The target is a DUF2155 domain-containing protein from Hyphomicrobiales.

Target sequence (residues written without a prefix): MALRQTLCVSMLVAASPAPAAEDFIDGVYLQSEELCAQAKKGKLQDVIEAGNIVLSARGLEGVEYNCEFLQVTKASRSPSWAVTAICQEPGFVFPDVLSVTQMSPKQIDLVSVRPVDDESEQAGNGGSYFHCEGVALP

Starting antibody Fv (heavy chain H:, light chain L:, each numbered sequentially): VH: QVQLVQSGAEVKKPGASVKVSCKGSGYTFIILVMHWVRQAPGQRLEWIGEINPARGRTRYNQKFKGRVTLTVDISASTAYMELSSLRSEDTAVYYCARILDVKNKDDIWGQGTLVTVSS VL: DVVMTQSPLSLPVTPGEPASISCRSSQSLVGSNGYTYLNWYLQKPGQSPQLLIYGGSNRASGVPDRFSGSGSGTDFTLKISRVEAEDVGVYYCMQHLFRPFTFGQGTKVEIK

Here is the predicted structure of the unmutated complex.
Amino acid sequence: MALRQTLCVSMLVAASPAPAAEDFIDGVYLQSEELCAQAKKGKLQDVIEAGNIVLSARGLEGVEYNCEFLQVTKASRSPSWAVTAICQEPGFVFPDVLSVTQMSPKQIDLVSVRPVDDESEQAGNGGSYFHCEGVALP
Amino acid sequence: QVQLVQSGAEVKKPGASVKVSCKGSGYTFIILVMHWVRQAPGQRLEWIGEINPARGRTRYNQKFKGRVTLTVDISASTAYMELSSLRSEDTAVYYCARILDVKNKDDIWGQGTLVTVSS
Amino acid sequence: DVVMTQSPLSLPVTPGEPASISCRSSQSLVGSNGYTYLNWYLQKPGQSPQLLIYGGSNRASGVPDRFSGSGSGTDFTLKISRVEAEDVGVYYCMQHLFRPFTFGQGTKVEIK
């Protein structure tokens, strides 16, 4: 009985880690403190399914929308990072560049280089985001 | 239980503006993205746009570009749709609706607001 | 814009008989998460739309089991196994994957 055991060693290509810039944001952020209150009650999935955007170190995520943060560079003179991203929605893939600024212990502001333009099918990625303490991504 | 109650019927002249209100009730109002839809007599339903109440972030059907404004007053649990430069073809019933992007077991529609535009 | 096409546009039925309405979209309504962004509504005379089916095949709360939805990608069907007098009205399919949301023409179901 000669059983040749062929070990097919699949090379696991490790997924590229989230941007590793020093002291980049941690945890889950939502667009209002009231949304964070709902998420803290275990309703994060409901908040997302209602059309709200989640900010984390991985990027911006919503229903049929994401911006993957590709490169994060810490500013030396402000509590900010410059971020490059690729964003996707149904029918569109587009790049963005954002500043991400820690405005307070609870608040992060995003400013996108893309103009807000009613003729565009893309929404702007800027806005204020609030830390939802104790909430984890699924 | 979420309910959506809209303001009453309006009669307007061409060139005027109308502002329709939609008051939500229920403890989950803040997480609703509010949609607006209209239906002209004998026509199909037509999506106007949406507003995320957390930031007032809006997205509009380009057909209404420059004429529609969606707003929200979170403290009053009320959404508003304002349509300017009214034309006779804007005569329609206007609805507010909670339409979730995914897995919506409970779609909620207001009762509708008739807006009549006539000379 | 995604075009939604319903057939038939008028559907006279006898109470107790089955009814079937088709809806076709110009693009697949299956999102990246595998969800199908297709709703069916009933609008009774003088009323606002009432959700019947979400996700292509799931009955909304309180909707009788005589209503069922099926289909895939671009072709969808709403079935009523036994039409009742209260089922009269206009049935719409709606897609909500792409902005703007778009509706079918409507299918008027009425008692013959």

All structures and outcomes here are computed predictions of the interface, not measurements.

Step 1. With H:R55S in place, binding is expected to increase greatly relative to the start. In CDR-H2, the arginine rests against Q31 and hydrogen-bonds to the G126 backbone; serine keeps only the Q31 contact. Nearby, H:N52 gains a hydrogen bond to the G51 backbone, the H:I31 backbone gains one to target N52, and H:L32 meets A50. Removing the long side chain may let both loops settle closer. This variant becomes the baseline.

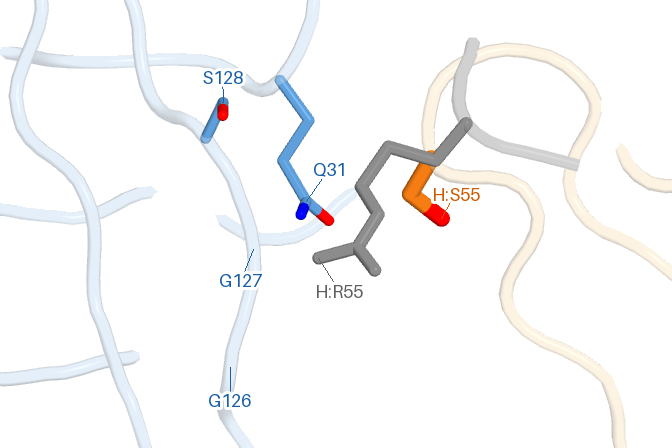
H:R55S near target Q31 and G126, with the old side chain gray, the new one orange and target residues blue. The close-ups each come from a single predicted structure, whose polar contacts are dashed; the description keeps to bonds found in a majority of the models.

Step 2. Mutation L:N33H, predicted effect: neutral for binding. Asparagine and histidine both only graze E64 from this CDR-L1 position, so there seems to be little to gain or lose in the exchange. The baseline keeps L:N33.

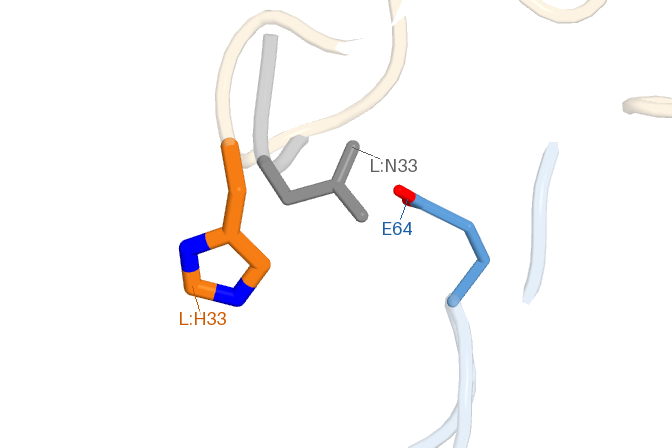
L:N33H beside target E64.

Step 3. H:V33H with H:S55H likely makes a looser binder than the baseline, as modelled. In CDR-H1, valine lies against G51, whereas histidine only skims A50, G51 and target N52. H:H55 adds a hydrogen bond to Q31, H:T28 reaches Q38 and H:R57 bonds to the G126 backbone, but the H:N52 bond to G51 and the H:I31 contact with L35 disappear. Either ring could be disturbing the fit. Neither is kept.

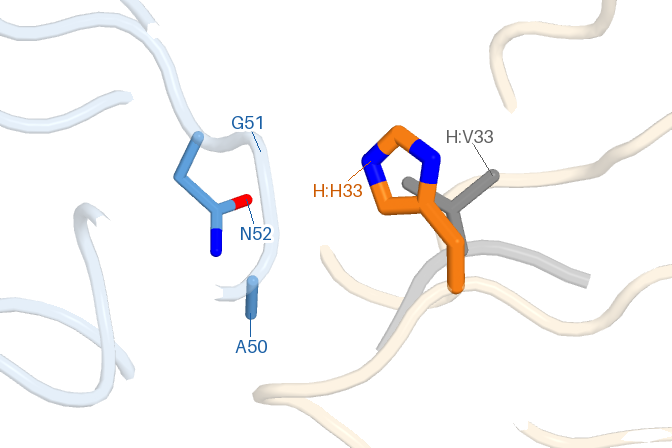
H:V33H with target A50, G51 and N52.

Step 4. One would expect the H:V102H, L:G31Y variant to bind more weakly than the baseline. The CDR-H3 histidine retains the V63 contact and hydrogen-bonds to E64. The CDR-L1 tyrosine covers E64 and P90, where glycine hardly reached E64. However, H:V33 and H:N52 lose their hold on G51, and H:D101 leaves V63, which may outweigh the additions. The baseline stands.

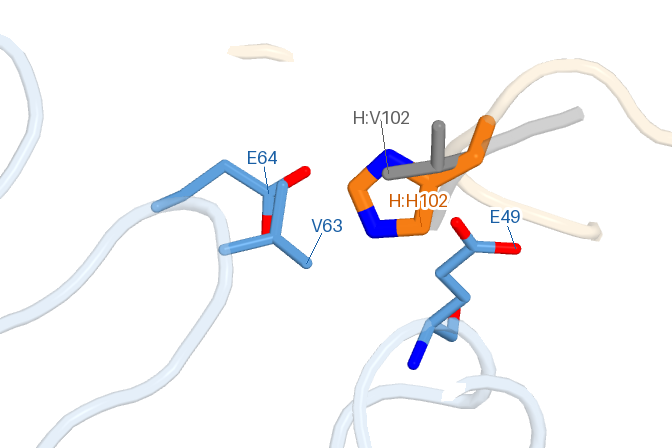
H:V102H among target E49, V63 and E64.

Step 5. The H:I31V, H:D101L variant should, by prediction, bind more tightly than the baseline. In CDR-H1, valine keeps the L35 contact and the backbone bond to target N52, while exchanging Q38 for V47. In CDR-H3, leucine preserves the backbone-to-backbone bond with E49 and the V63 contact, and also reaches G51. Better nonpolar packing and one less negative charge near E49 are both plausible causes, and the mutations cannot be separated. Both enter the baseline.

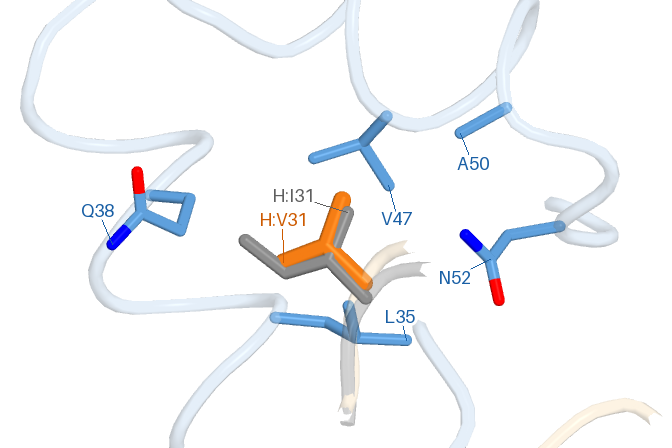
H:I31V with target L35, Q38, V47 and N52.

Step 6. For H:T28K with H:S55L, predicted affinity is flagged as down. The CDR-H1 threonine sits against E34, but lysine gives this up and merely brushes Q38, forming no salt bridge. H:L55 still meets Q31, while its neighbor H:A54 comes off L35. Lost packing along this target helix may explain the drop. Both mutations are set aside.

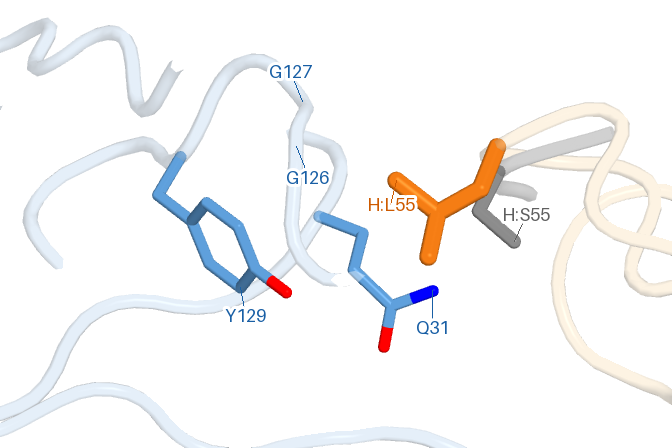
H:S55L near target Q31, G126 and Y129.

Step 7. Once H:V31S and H:N52D are introduced, binding is expected to decrease relative to the baseline. Serine maintains the backbone bond to target N52 but lacks valine's nonpolar contacts with L35 and V47. In CDR-H2, aspartate loses the hydrogen bonds to G51 and target N52, consistent with removal of the amide donor. H:A54 and H:S55 also part from L35 and Q31, respectively. The baseline is unchanged.

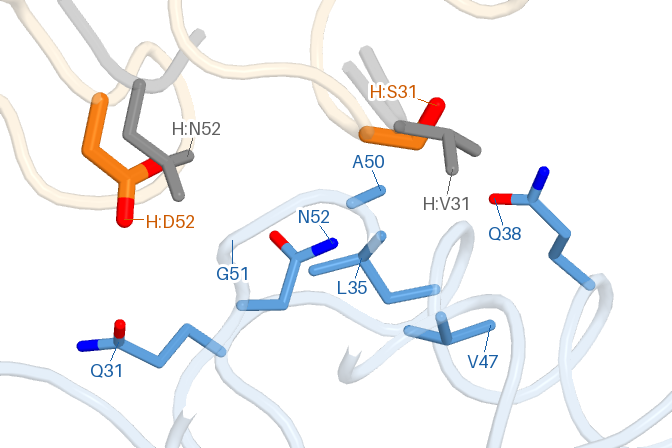
H:V31S and H:N52D with target L35, V47, G51 and N52.

Step 8. Mutation L:F98L, predicted effect: unfavorable for binding. Both side chains lean on P90 from CDR-L3, so the contacts alone do not explain the difference. Aromatic faces often stack well on proline, and leucine may be a poorer match. L:F98 stays.

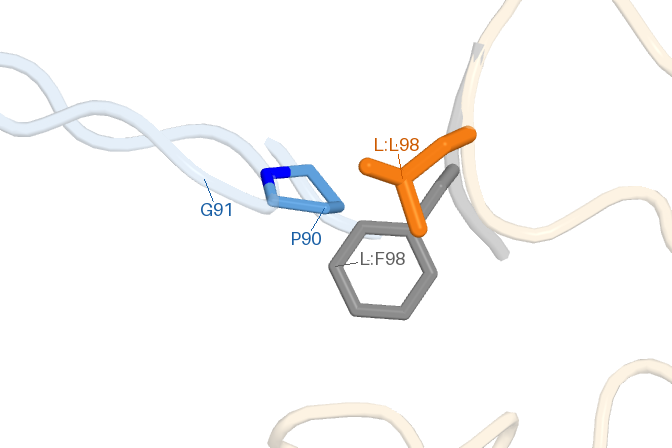
L:F98L beside target P90 and G91.

Step 9. H:V102E with L:L97G is predicted to make a much looser binder than the baseline. Glutamate still touches E49 and V63, as valine does, but brings its negative charge close to that of E49. In CDR-L3, glycine removes the side chain that covered E64 and P90, leaving only a faint P90 contact. Repulsion and lost packing could both contribute. Neither mutation carries forward.

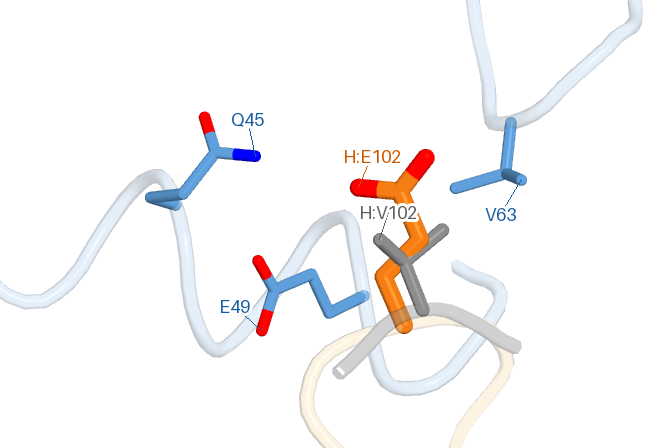
H:V102E with target Q45, E49 and V63.

Step 10. One would expect the H:L101Y, L:Y37I variant to bind about as tightly as the baseline. In CDR-L1, L:Y37 contacts V63 and E64 and hydrogen-bonds to the latter; isoleucine makes no lasting contact. The new H:Y101 supplies those same interactions and touches E49, though the backbone bond to E49, leucine's G51 contact and the H:V102 contact with V63 are gone. One tyrosine appears to stand in for the other. The baseline remains.

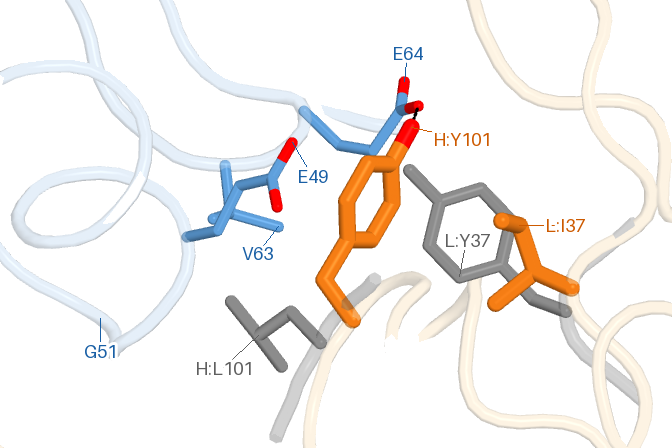
H:L101Y and L:Y37I around target E49, G51, V63 and E64.

Step 11. The H:S55T, L:F98M variant should, as computed, bind far less tightly than the baseline. Threonine still meets Q31 and methionine still meets P90, yet H:V33 slips off G51 and H:N52 loses its bond to that residue's backbone. Threonine's branch may shift CDR-H2, and step 8 suggests a cost for losing the aromatic ring, but each mutation's share is unknown. Both are dropped.

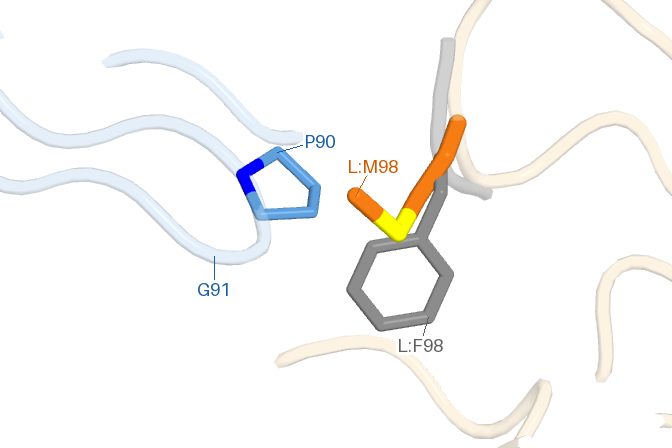
L:F98M beside target P90 and G91.

Step 12. For H:V102Y, the predicted affinity reads flat. Tyrosine lies against E49 and V63 just as valine does. This position apparently has room for a large uncharged side chain without profiting from it. The baseline keeps H:V102.

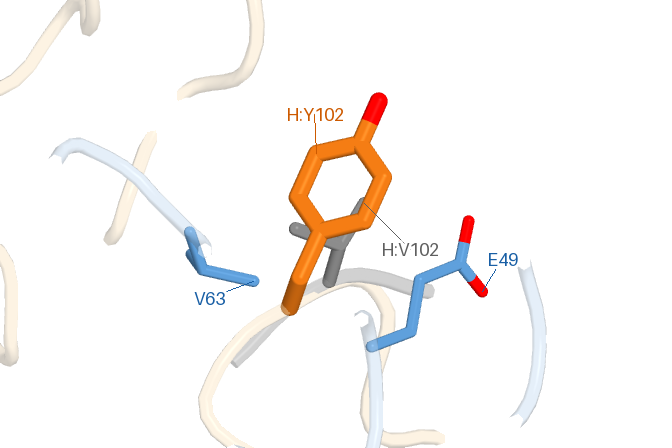
H:V102Y with target E49 and V63.

Step 13. With H:L32V and L:N33K in place, binding is expected to increase relative to the baseline. In CDR-H1, the shorter valine reduces a firm A50 contact to a glancing one, and lysine, like asparagine, scarcely reaches E64. These contacts do not account for the gain. Longer-range attraction between lysine and the acidic surface is possible, but neither mutation is tested alone. Both join the baseline.

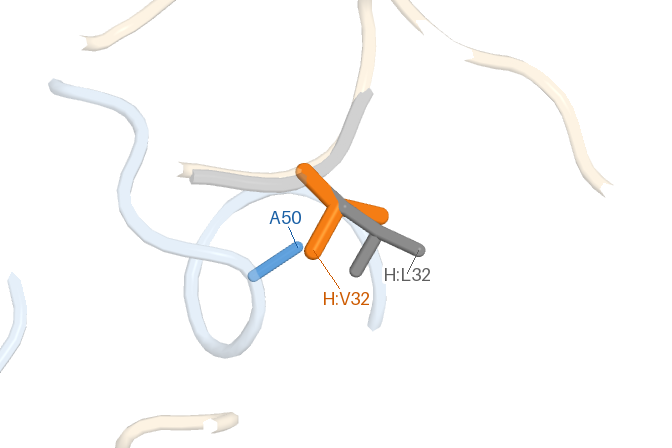
H:L32V beside target A50.

Step 14. Mutations H:V33W and H:R57P, predicted effect: strongly unfavorable for binding. Tryptophan contacts G51 and bonds to its backbone, but valine's backbone-to-backbone bond with A50 is lost. In CDR-H2, arginine rests on A123, while proline has no stable partner. H:K103 picks up E49, but H:N52 loses its G51 bond and H:K65 leaves E119. The bulky ring, the rigid proline or both may distort the loops. Neither is retained.

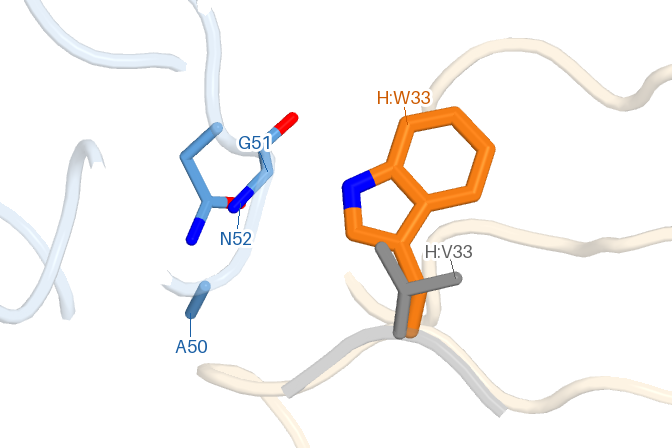
H:V33W with target A50, G51 and N52.

Step 15. L:T36S likely leaves modelled binding neither tighter nor looser than the baseline. Neither threonine nor serine engages the target consistently from this CDR-L1 position, which fits the lack of effect. L:T36 stays.

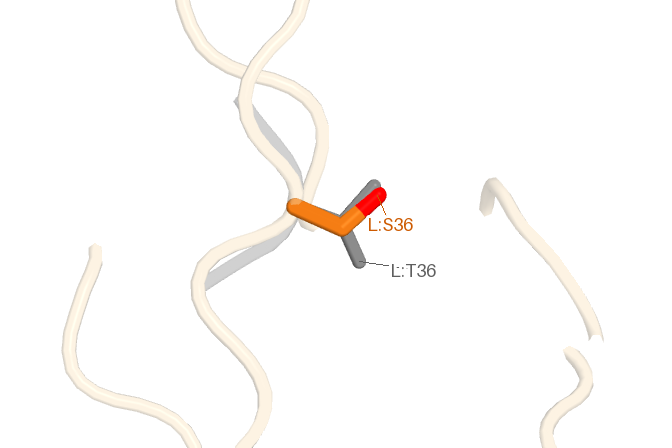
L:T36S, with no target residue near enough to be drawn.

Step 16. One would expect the H:R57Q, H:L100K variant to bind about as well as the baseline. Glutamine trades the A123 contact for a hydrogen bond to the G124 backbone. In CDR-H3, lysine sits on A50 as leucine does, presumably through its aliphatic stem. Framework residue H:K65 loses E119. The changes seem either minor or offsetting, and neither mutation is adopted.

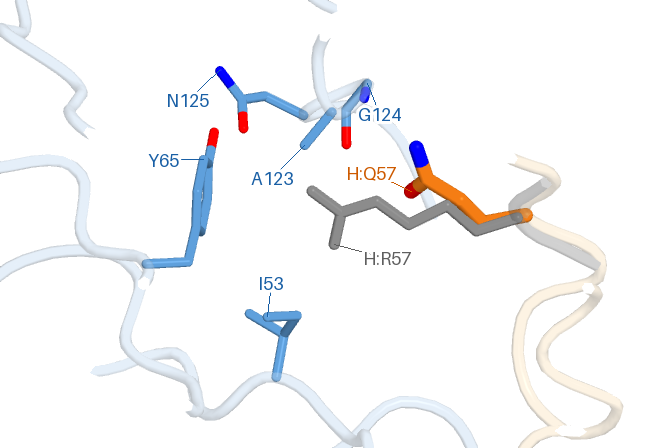
H:R57Q near target A123, G124 and N125.

Step 17. The H:V31N, L:L97F variant should, by prediction, bind less tightly than the baseline. Asparagine preserves the L35 contact and the backbone bond to target N52, and phenylalanine preserves the contacts with E64 and P90, so the cause is not evident. A polar amide may suit L35 poorly, or the ring may fit less well than leucine. The baseline holds.

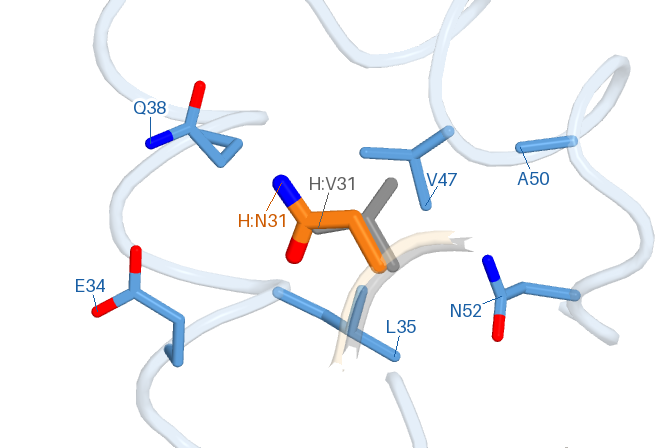
H:V31N with target L35, V47 and N52.

The best design in the series carries H:I31V, H:L32V, H:R55S, H:D101L and L:N33K. It ranks far above the start in predicted binding, and its interface is modelled with confidence.

Final sequence: VH: QVQLVQSGAEVKKPGASVKVSCKGSGYTFIVVVMHWVRQAPGQRLEWIGEINPASGRTRYNQKFKGRVTLTVDISASTAYMELSSLRSEDTAVYYCARILLVKNKDDIWGQGTLVTVSS VL: DVVMTQSPLSLPVTPGEPASISCRSSQSLVGSKGYTYLNWYLQKPGQSPQLLIYGGSNRASGVPDRFSGSGSGTDFTLKISRVEAEDVGVYYCMQHLFRPFTFGQGTKVEIK

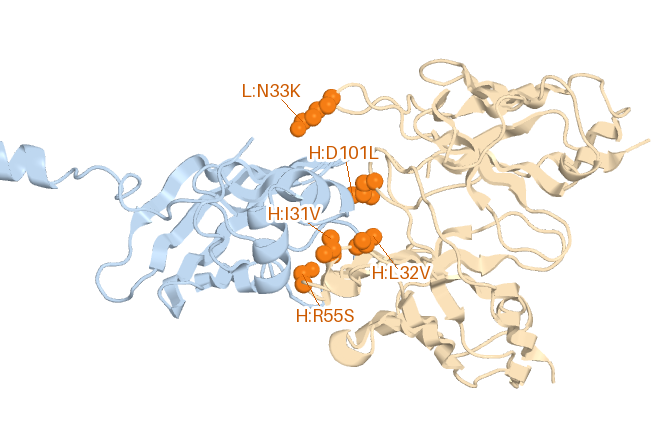
The whole final complex, with the target pale blue, the binder pale orange and side chains that differ from the start as orange spheres.

Against this target, the predictions favor a close heavy-chain fit along the stretch from E49 to N52. The backbones of H:L101, H:V33 and H:V31 hydrogen-bond to E49, A50 and target N52, respectively, while the H:N52 amide bonds to G51 and target N52. Every variant that loses that G51 bond ranks lower. Compact side chains appear to suit the surrounding positions: valine at H:31 and H:33 and, most clearly, serine at H:55. In CDR-H3, uncharged residues are favored beside E49 and V63, with leucine at H:101 and valine or tyrosine at H:102.

On the light chain, the favored design offers hydrogen bonds to E64 from L:S32 and L:Y37, and covers P90 with leucine at L:97 and an aromatic ring at L:98. H:R59 adds a salt bridge to E89, though no step tests it. The predictions argue against replacing L:F98 with an aliphatic residue. On the weaker evidence of paired mutations, they also disfavor large rings at H:33, side chains bigger than serine at H:55, polar residues at H:31, and acids at H:52, H:101 or H:102.